Mutations in a minibinder against a YCII-related domain-containing protein

Target sequence: MLTTNPKINFTHEGTAMAVTPDYINAQIAKMKTYTLLLLKSGPNRGNYTNDELNNLQAGHLKHIFEMKLSGKLSIVGPLLSNGNLRGIGIFNASEEEVTQLMAEDPSVKAGLLTVETHPWLGLPGDALPE

Starting binder sequence: MSEALRRAAENIVYNGPGPVYEDMPNGPEAYEILKRSPEELIEAVAEVYEELIARASGENRELLRAMAELAERILRVQARRARRQ

A model of the two together, with the target as the first chain:
């Protein structure tokens, strides 16, 4: 049997939805705890040769994208504002697991970056718009 | 390229993937150049990356090209933001 029931659309696309208490409650009920990673400037920035820094940067980027491909890290990127905060990441993992994962980051090992984590409520499926 | 411009470009390349932060080595100097002469800084950063690319091989060469492209995009955003401050 190819299909037994066609997919039924209960919502007409283009119809405005109101933000009602029921809508809000449904959204809150979907929220899940994730981990927010904050990467901050570390204490050892002056301790390395240019070649060492280049290798550490390459290793850092590789580590970041490996965590994305594994499904642990979803949204990531550097802050482009001036300041101590250098980057953020949203992880589908516990704070303990994020700390363990980041301990393997060459830039964290080298003291170029430090790790701070926070529990963070998010809506599953949220993504950056195109 | 002037010595100050070269110094700023090297600091950007070797201390991050392109963002200028005032707390990096020679950061205040690099940030001032970003505000006043962003196109010259972007070009200088690209030149430093080309030097690294020229002596790299294999996967490292392609990673450096990706980093150079990213650095330019980052610096253009930062320059626009820095001018508003």
């Amino acid at each position: 049997m190819l299909t037994t029931n066609p997919k039924i659309n209960f919502t007409h696309e283009g119809t405005a939805m109101a933000v009602t208490p029921d809508y809000i409650n449904a959204q809150i009920a979907k929220m899940k705890t994730y981990t927010l990673l904050l990467l901050k400037s570390g204490p050892n920035r002056g301790n390395y040769t240019n070649d060492e820094l280049n290798n550490l940067q390459a290793g850092h980027l590789k580590h970041i994208f490996e965590m994305k491909l594994s499904g642990k890290l979803s949204i990531v990127g550097p802050l482009l504002s001036n300041g101590n905060l250098r980057g953020i990441g949203i992880f589908n993992a516990s704070e303990e697991e994020v700390t363990q994962l980041m301990a393997e980051d060459p830039s964290v090992k080298a003291g170029l970056l430090t790790v701070e984590t926070h529990p963070w409520l998010g809506l599953p499926g949220d993504a950056l718009p195109e | 390229m002037s010595e100050a411009l070269r110094r700023a470009a090297e600091n950007i390349v070797y201390n991050g993937p392109g963002p200028v932060y005032e707390d990096m080595p020679n950061g205040p100097e690099a940030y001032e150049i970003l505000k006043r002469s962003p196109e010259e800084l972007i070009e200088a950063v690209a030149e430093v990356y080309e030097e690294l690319i020229a002596r790299a091989s294999g996967e490292n060469r392609e990673l450096l090209r990706a980093m150079a492209e990213l650095a330019e995009r980052i610096l253009r955003v930062q320059a626009r933001r820095a001018r508003r401050q």

The target was a YCII-related domain-containing protein from Sphingobacteriales bacterium UPWRP_1. Its site consisted mainly of a helical face from N50 to K62 and a stretch of strand and loop from P78 to R86. The 85-residue starting binder met the helical face with Y14, P17, R55, L63 and M67. It met the other stretch chiefly with loop residues Y21 to D23 and with I74, V77, Q78 and R81 of helix 4.

All structures and binding outcomes here were predicted computationally, and none was measured in an experiment. Each mutant was made from the best design so far, the incumbent, and compared with it. Mutations always refer to binder residues.

R81Y, in helix 4, was expected to reduce affinity. The arginine had rested against target S81, and the mutant could not be placed reliably. A rigid ring may suit this polar loop less well than a flexible side chain.

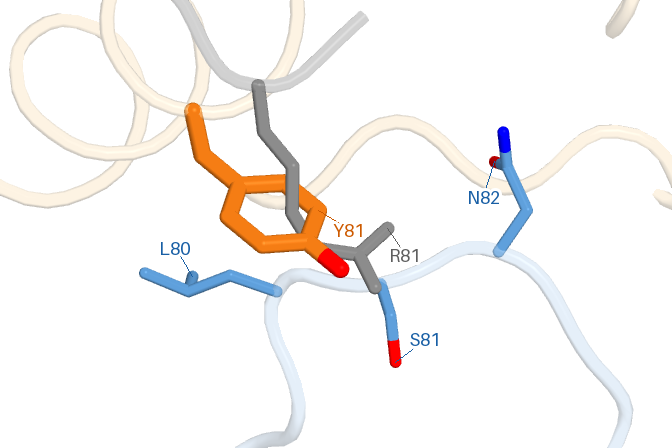
R81Y near target L80, S81 and N82, with the old side chain in gray, the new one in orange and target residues in blue. Dashes in these pictures mark polar contacts in a single prediction; the discussion ignores those that don't recur across predictions.

Y14L/Y21W/M67V was expected to reduce affinity greatly. Y14 in helix 1 had lain against target N50, L53 and N54, loop residue Y21 had hydrogen-bonded to the backbone of target L79, and M67 in helix 4 had covered target Q57 and L61. The mutant had no dependable modelled arrangement, and no single mutation could be blamed.

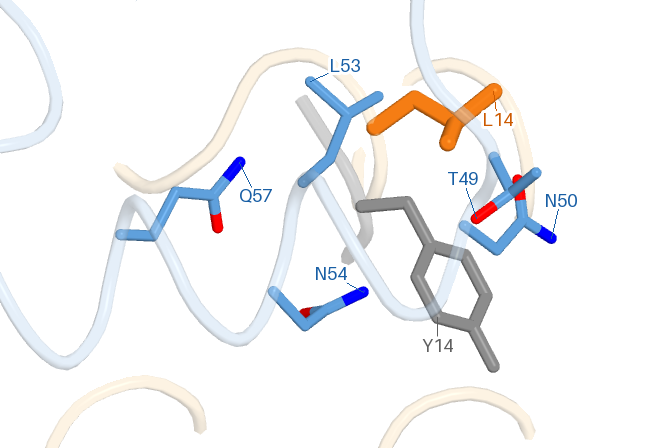
Y14L beside target N50, L53, N54 and Q57.

Y21N/E22T was expected to leave affinity about the same and was not kept. In the binder loop, N21 still touched target R86 but lost the bond to L79, while T22 preserved the hydrogen bonds to target N82. New contacts, including binder P19 against target L80, may have offset the losses, which included the salt bridge from binder D23 to target R86.

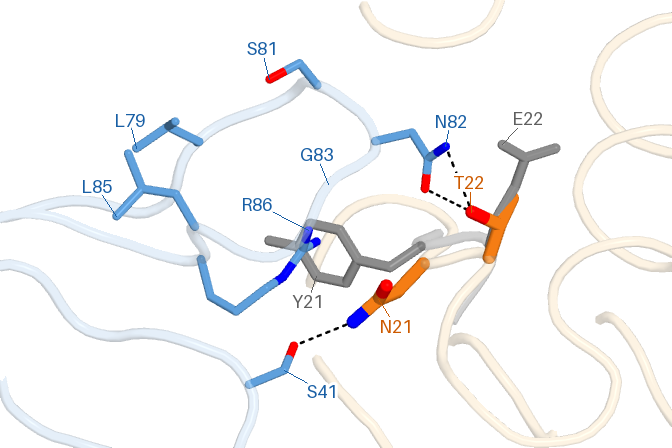
Y21N/E22T with target L79, N82 and R86.

P19V was expected to enhance affinity, and this mutant became the incumbent. The loop proline had only grazed target L79 and L80, whereas valine packed against L80. Better burial of that hydrophobic side chain was a plausible reason.

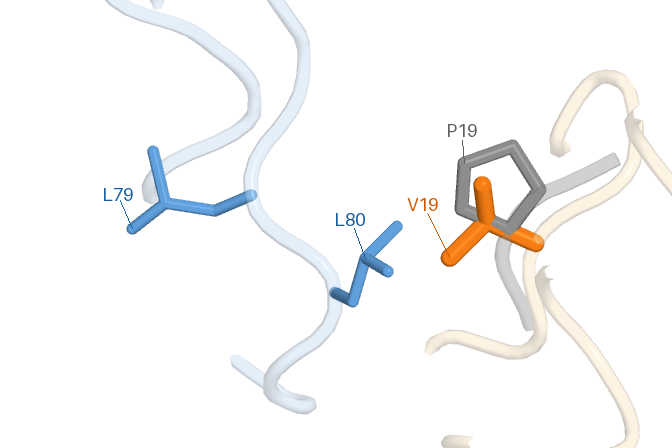
P19V next to target L79 and L80.

For E10R/R55A, reduced affinity was predicted. Position 10 in helix 1 made only glancing contact with target N50 before and after, while alanine in helix 3 removed the salt bridge to target D51. The lost charge pair may have mattered, but its effect was not isolated.

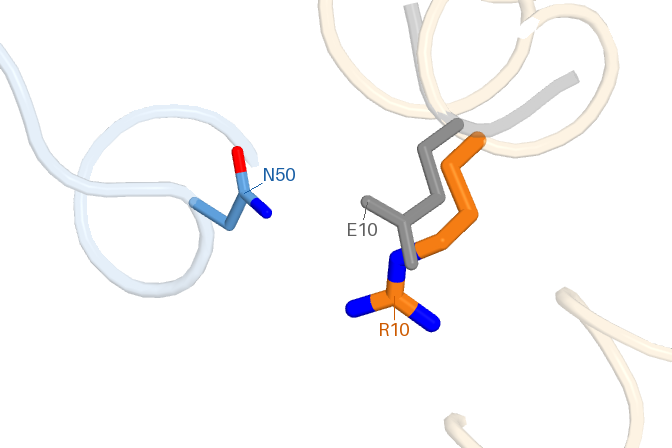
E10R near target N50.

Y14R alone was expected to reduce affinity sharply. The tyrosine had spread across target N50, L53 and N54, and with arginine the binder's position became uncertain. This part of the target helix probably favored a broad, flat ring over a flexible, charged chain.

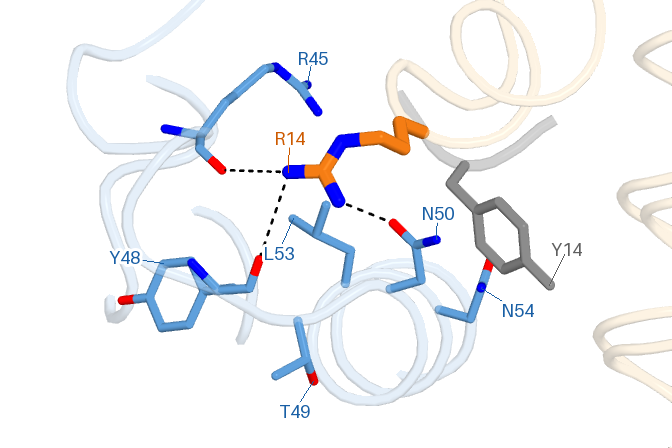
Y14R among target R45, N50, L53 and N54.

P17Q/N60Q/M67L was expected to enhance affinity and was carried forward. Loop residue Q17 kept the contact with target Q57. In helix 4, Q60 brushed target N54 where asparagine had had no stable partner, and L67 retained target L61 but not Q57. Binder E22 also gained a hydrogen bond between its backbone and that of target N82. The benefit could not be assigned to any one mutation.

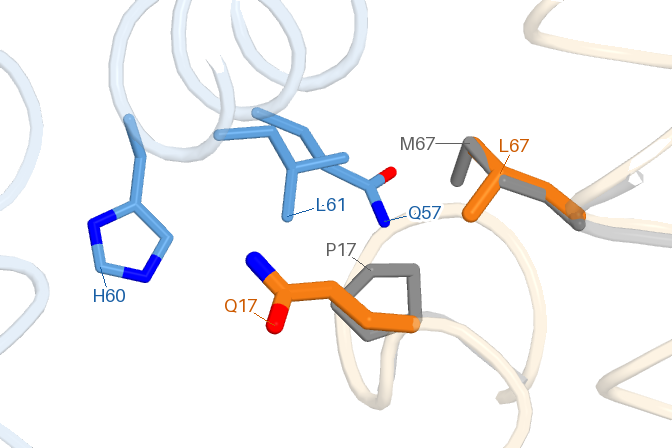
M67L and P17Q with target Q57, H60 and L61.

E10K was predicted to reduce affinity. Lysine lost the marginal contact with target N50, and the binder shifted, rearranging its loop contacts and breaking the bond from D23 to target S41. Together with the E10R-containing mutant, this suggested that positive charge was unfavorable here, although the local contacts did not show why.

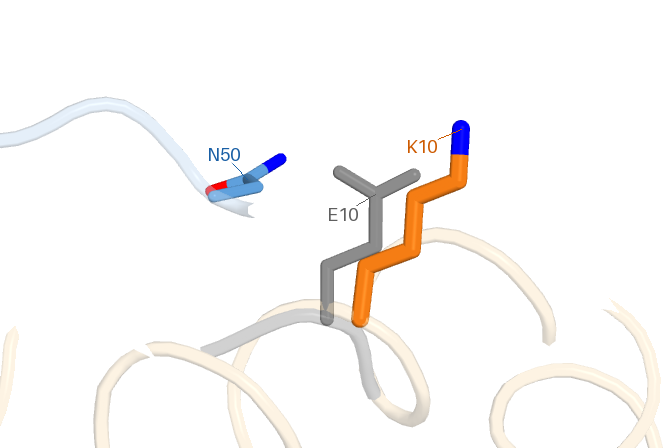
E10K near target N50.

Q17D/D23V/R81H was also expected to reduce affinity. D17 added a salt bridge to target R45, but V23 gave up the salt bridge to target R86 and the hydrogen bond to S41, and H81 no longer reached target S81. Those losses may have outweighed the new charge pair.

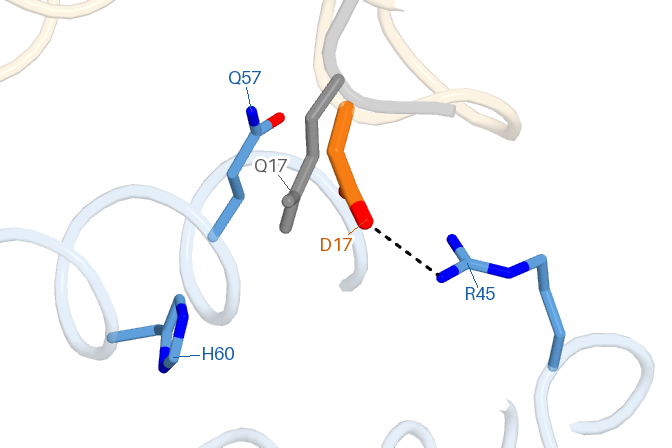
Q17D with target R45, Q57 and H60.

With L52I/Q78M, affinity was expected to be enhanced, and both mutations were retained. In helix 3, I52 settled against target N54, which leucine had scarcely reached. In helix 4, M78 stayed on target L80 but lacked the glutamine's hydrogen bond to its backbone. Improved nonpolar packing at either position may have compensated, as may a new bond from the backbone of binder Y14 to target Q57.

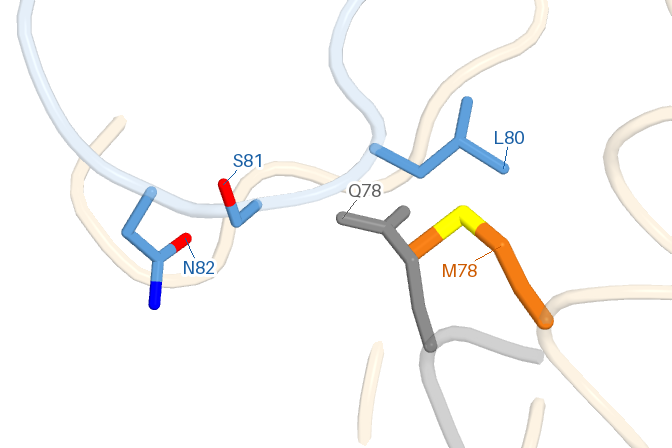
Q78M beside target L80, S81 and N82.

Y21H/I74W was expected to reduce affinity substantially. H21 exchanged the bond to the target L79 backbone for one to R86. In helix 4, W74 reached target P78 as well as L80, while binder V19 lost its hold on L80. The large indole may have crowded that patch, although the histidine could also have contributed.

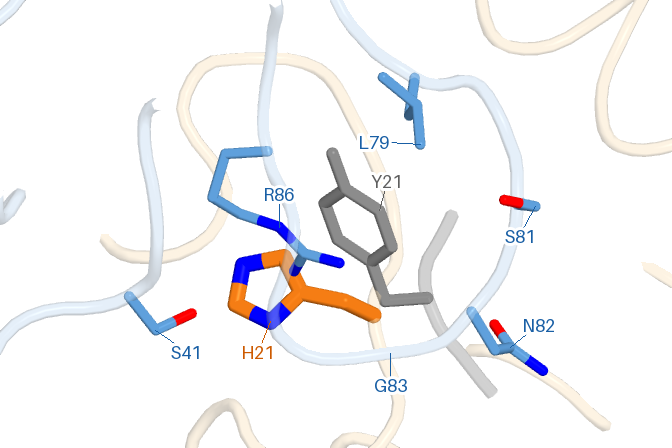
Y21H with target L79, S81 and R86.

Reduced affinity was predicted for Y21F/E22W/Q60R. Lacking the hydroxyl, F21 could not bond to the target L79 backbone and made no lasting contact. W22 lay against target S81 and N82, and R60 kept the hydrogen bond that Q60 by then made to target N55. Binder V19 and M78 both came away from target L80, which may explain the decline.

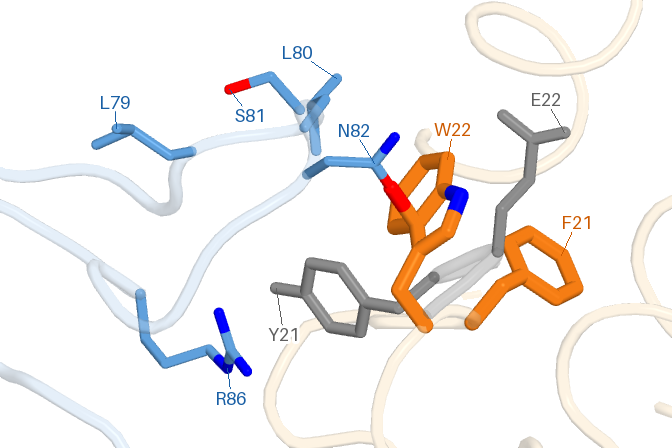
E22W and Y21F with target L79 to N82 and R86.

Q17A/Q60E/M78Q was expected to reduce affinity. Q78 restored the hydrogen bond to the target L80 backbone, but the short A17 hardly reached target Q57, and E60 lost the bond to target N55. The restored bond apparently did not make up for looser contact with the target helix.

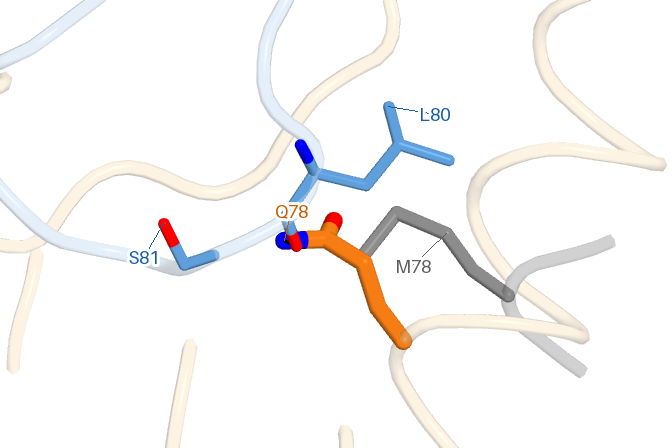
M78Q next to target L80 and S81.

L64T, in helix 4, was expected to enhance affinity greatly and gave the new incumbent. Leucine had only skimmed target N54, whereas threonine hydrogen-bonded to it. Binder Q60 also gained packing against target N55, although binder Y14 lost its contact with N54. A small hydroxyl-bearing side chain probably matched the polar asparagine better than a hydrocarbon did.

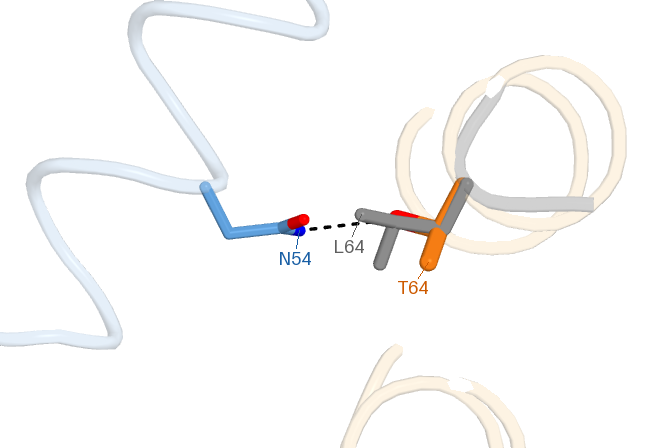
L64T beside target N54.

L70Q was predicted to make little difference to affinity and was not adopted. Both side chains at this helix 4 position made only faint contact with target L61, consistent with a tolerant spot at the edge of the interface.

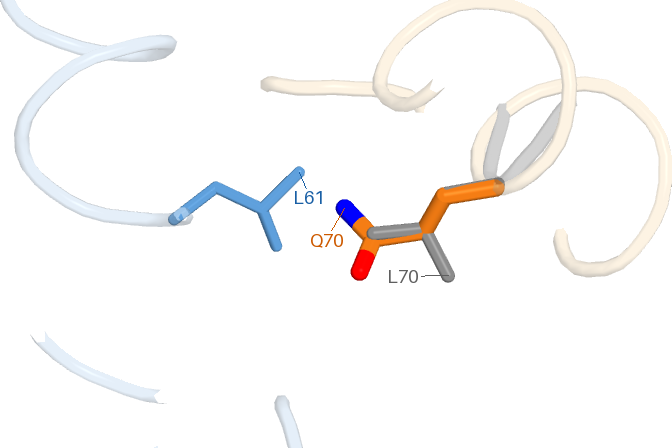
L70Q near target L61.

For Q17P/Q60E/L63V, a large reduction in affinity was expected. P17 lost contact with target Q57, E60 lost target N55, and the shorter V63 in helix 4 kept target A58 but not K62. The binder also shifted, separating V19 from target L80 and breaking the bond from Y21 to target L79. Weakening several helix contacts together may have unsettled the rest of the interface.

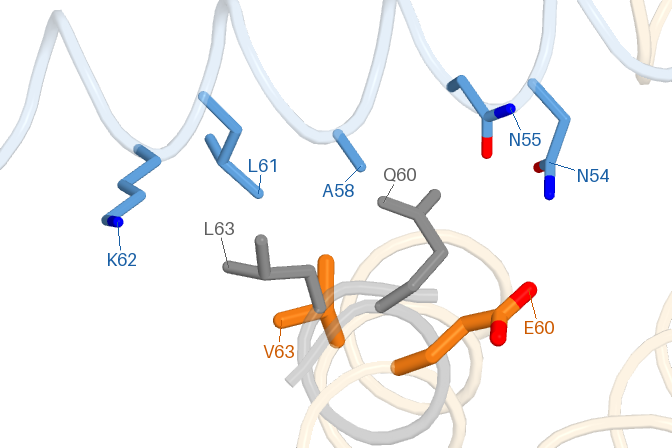
L63V and Q60E with target N54, N55, A58 and K62.

V19I/I52W was expected to reduce affinity markedly. Both larger side chains gained contacts, I19 reaching target P78 in addition to L80, and W52 reaching target D51 in addition to N54. However, the hydrogen bond from binder T64 to target N54 disappeared. The tryptophan may have disrupted it, though neither mutation was tested alone.

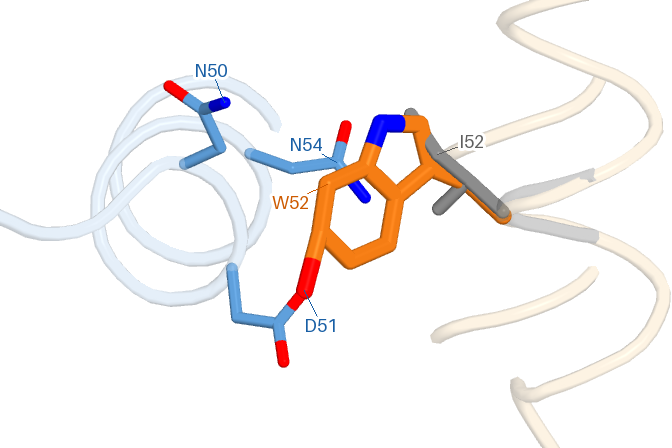
I52W with target N50, D51 and N54.

L63Q was expected to reduce affinity. Glutamine remained on target A58 but lost K62, and binder E59 and Q60 stopped packing against target K62 and N55, respectively. Leucine probably fitted better across the alanine methyl group and the aliphatic part of the lysine.

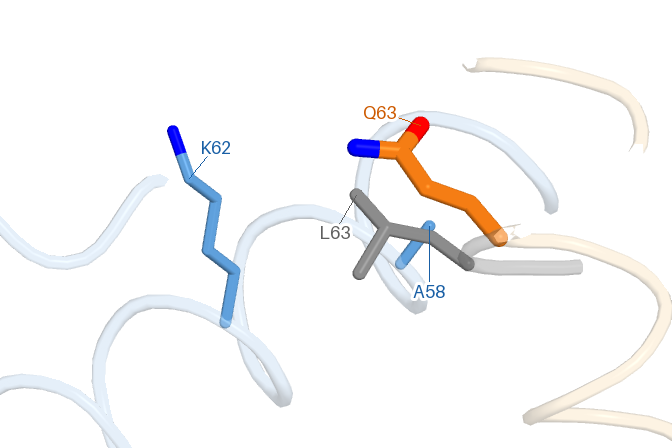
L63Q beside target A58 and K62.

R55H/L63W was predicted to reduce affinity greatly. H55 lost the salt bridge to target D51, and W63 lay on target L61 and K62 instead of A58 and K62. Binder E59 and Q60 again lost their packing. The missing charge pair, an oversized ring at position 63, or both could have been responsible.

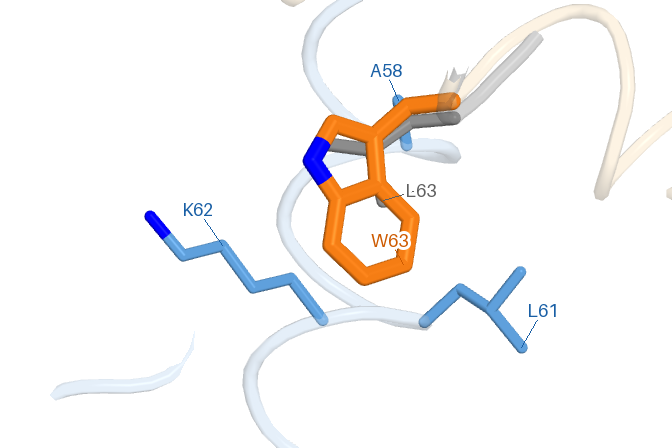
L63W with target A58, L61 and K62.

The best design overall carried P17Q/P19V/L52I/N60Q/L64T/M67L/Q78M and was expected to have greatly enhanced affinity relative to the starting binder.

Final binder sequence: MSEALRRAAENIVYNGQGVVYEDMPNGPEAYEILKRSPEELIEAVAEVYEEIIARASGEQRELTRALAELAERILRVMARRARRQ

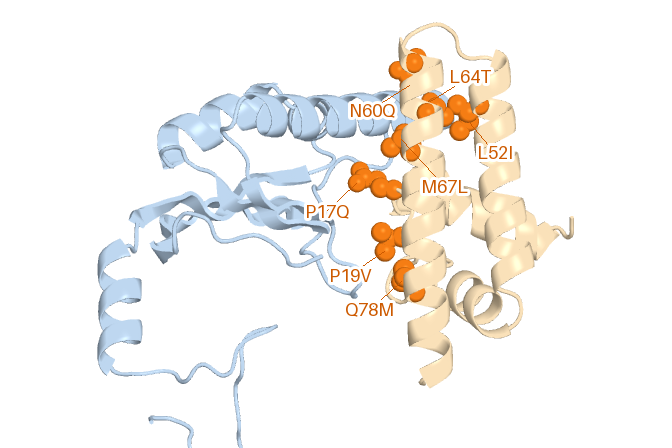
The final complex, with the target in pale blue, the binder in pale orange and side chains that differ from the start as orange spheres.

Along the target helix, the predictions favored a closely fitted mix of polar and nonpolar side chains. Single mutations gave the clearest support to a small hydrogen-bonding residue at binder position 64 facing target N54, a tyrosine at 14 over target N50 and L53, and a leucine at 63 spanning target A58 and K62. Combined mutations gave less direct support to binder Q17, I52, R55, Q60 and L67, facing target Q57, N54, D51, N55 and L61, respectively.

Around target L80, the predictions favored medium-sized hydrophobic side chains, supplied by binder V19, I74, V77 and M78, of which only V19 was tested alone. Binder Y21 to D23 added hydrogen bonds to the target loop, although the bond from Y21 proved dispensable in one mutant. The predictions disfavored positive charge at binder positions 10 and 14, glutamine at 63 and tyrosine at 81. They also disfavored every mutant that placed glutamate at 60 or introduced a tryptophan, although those changes always came with others.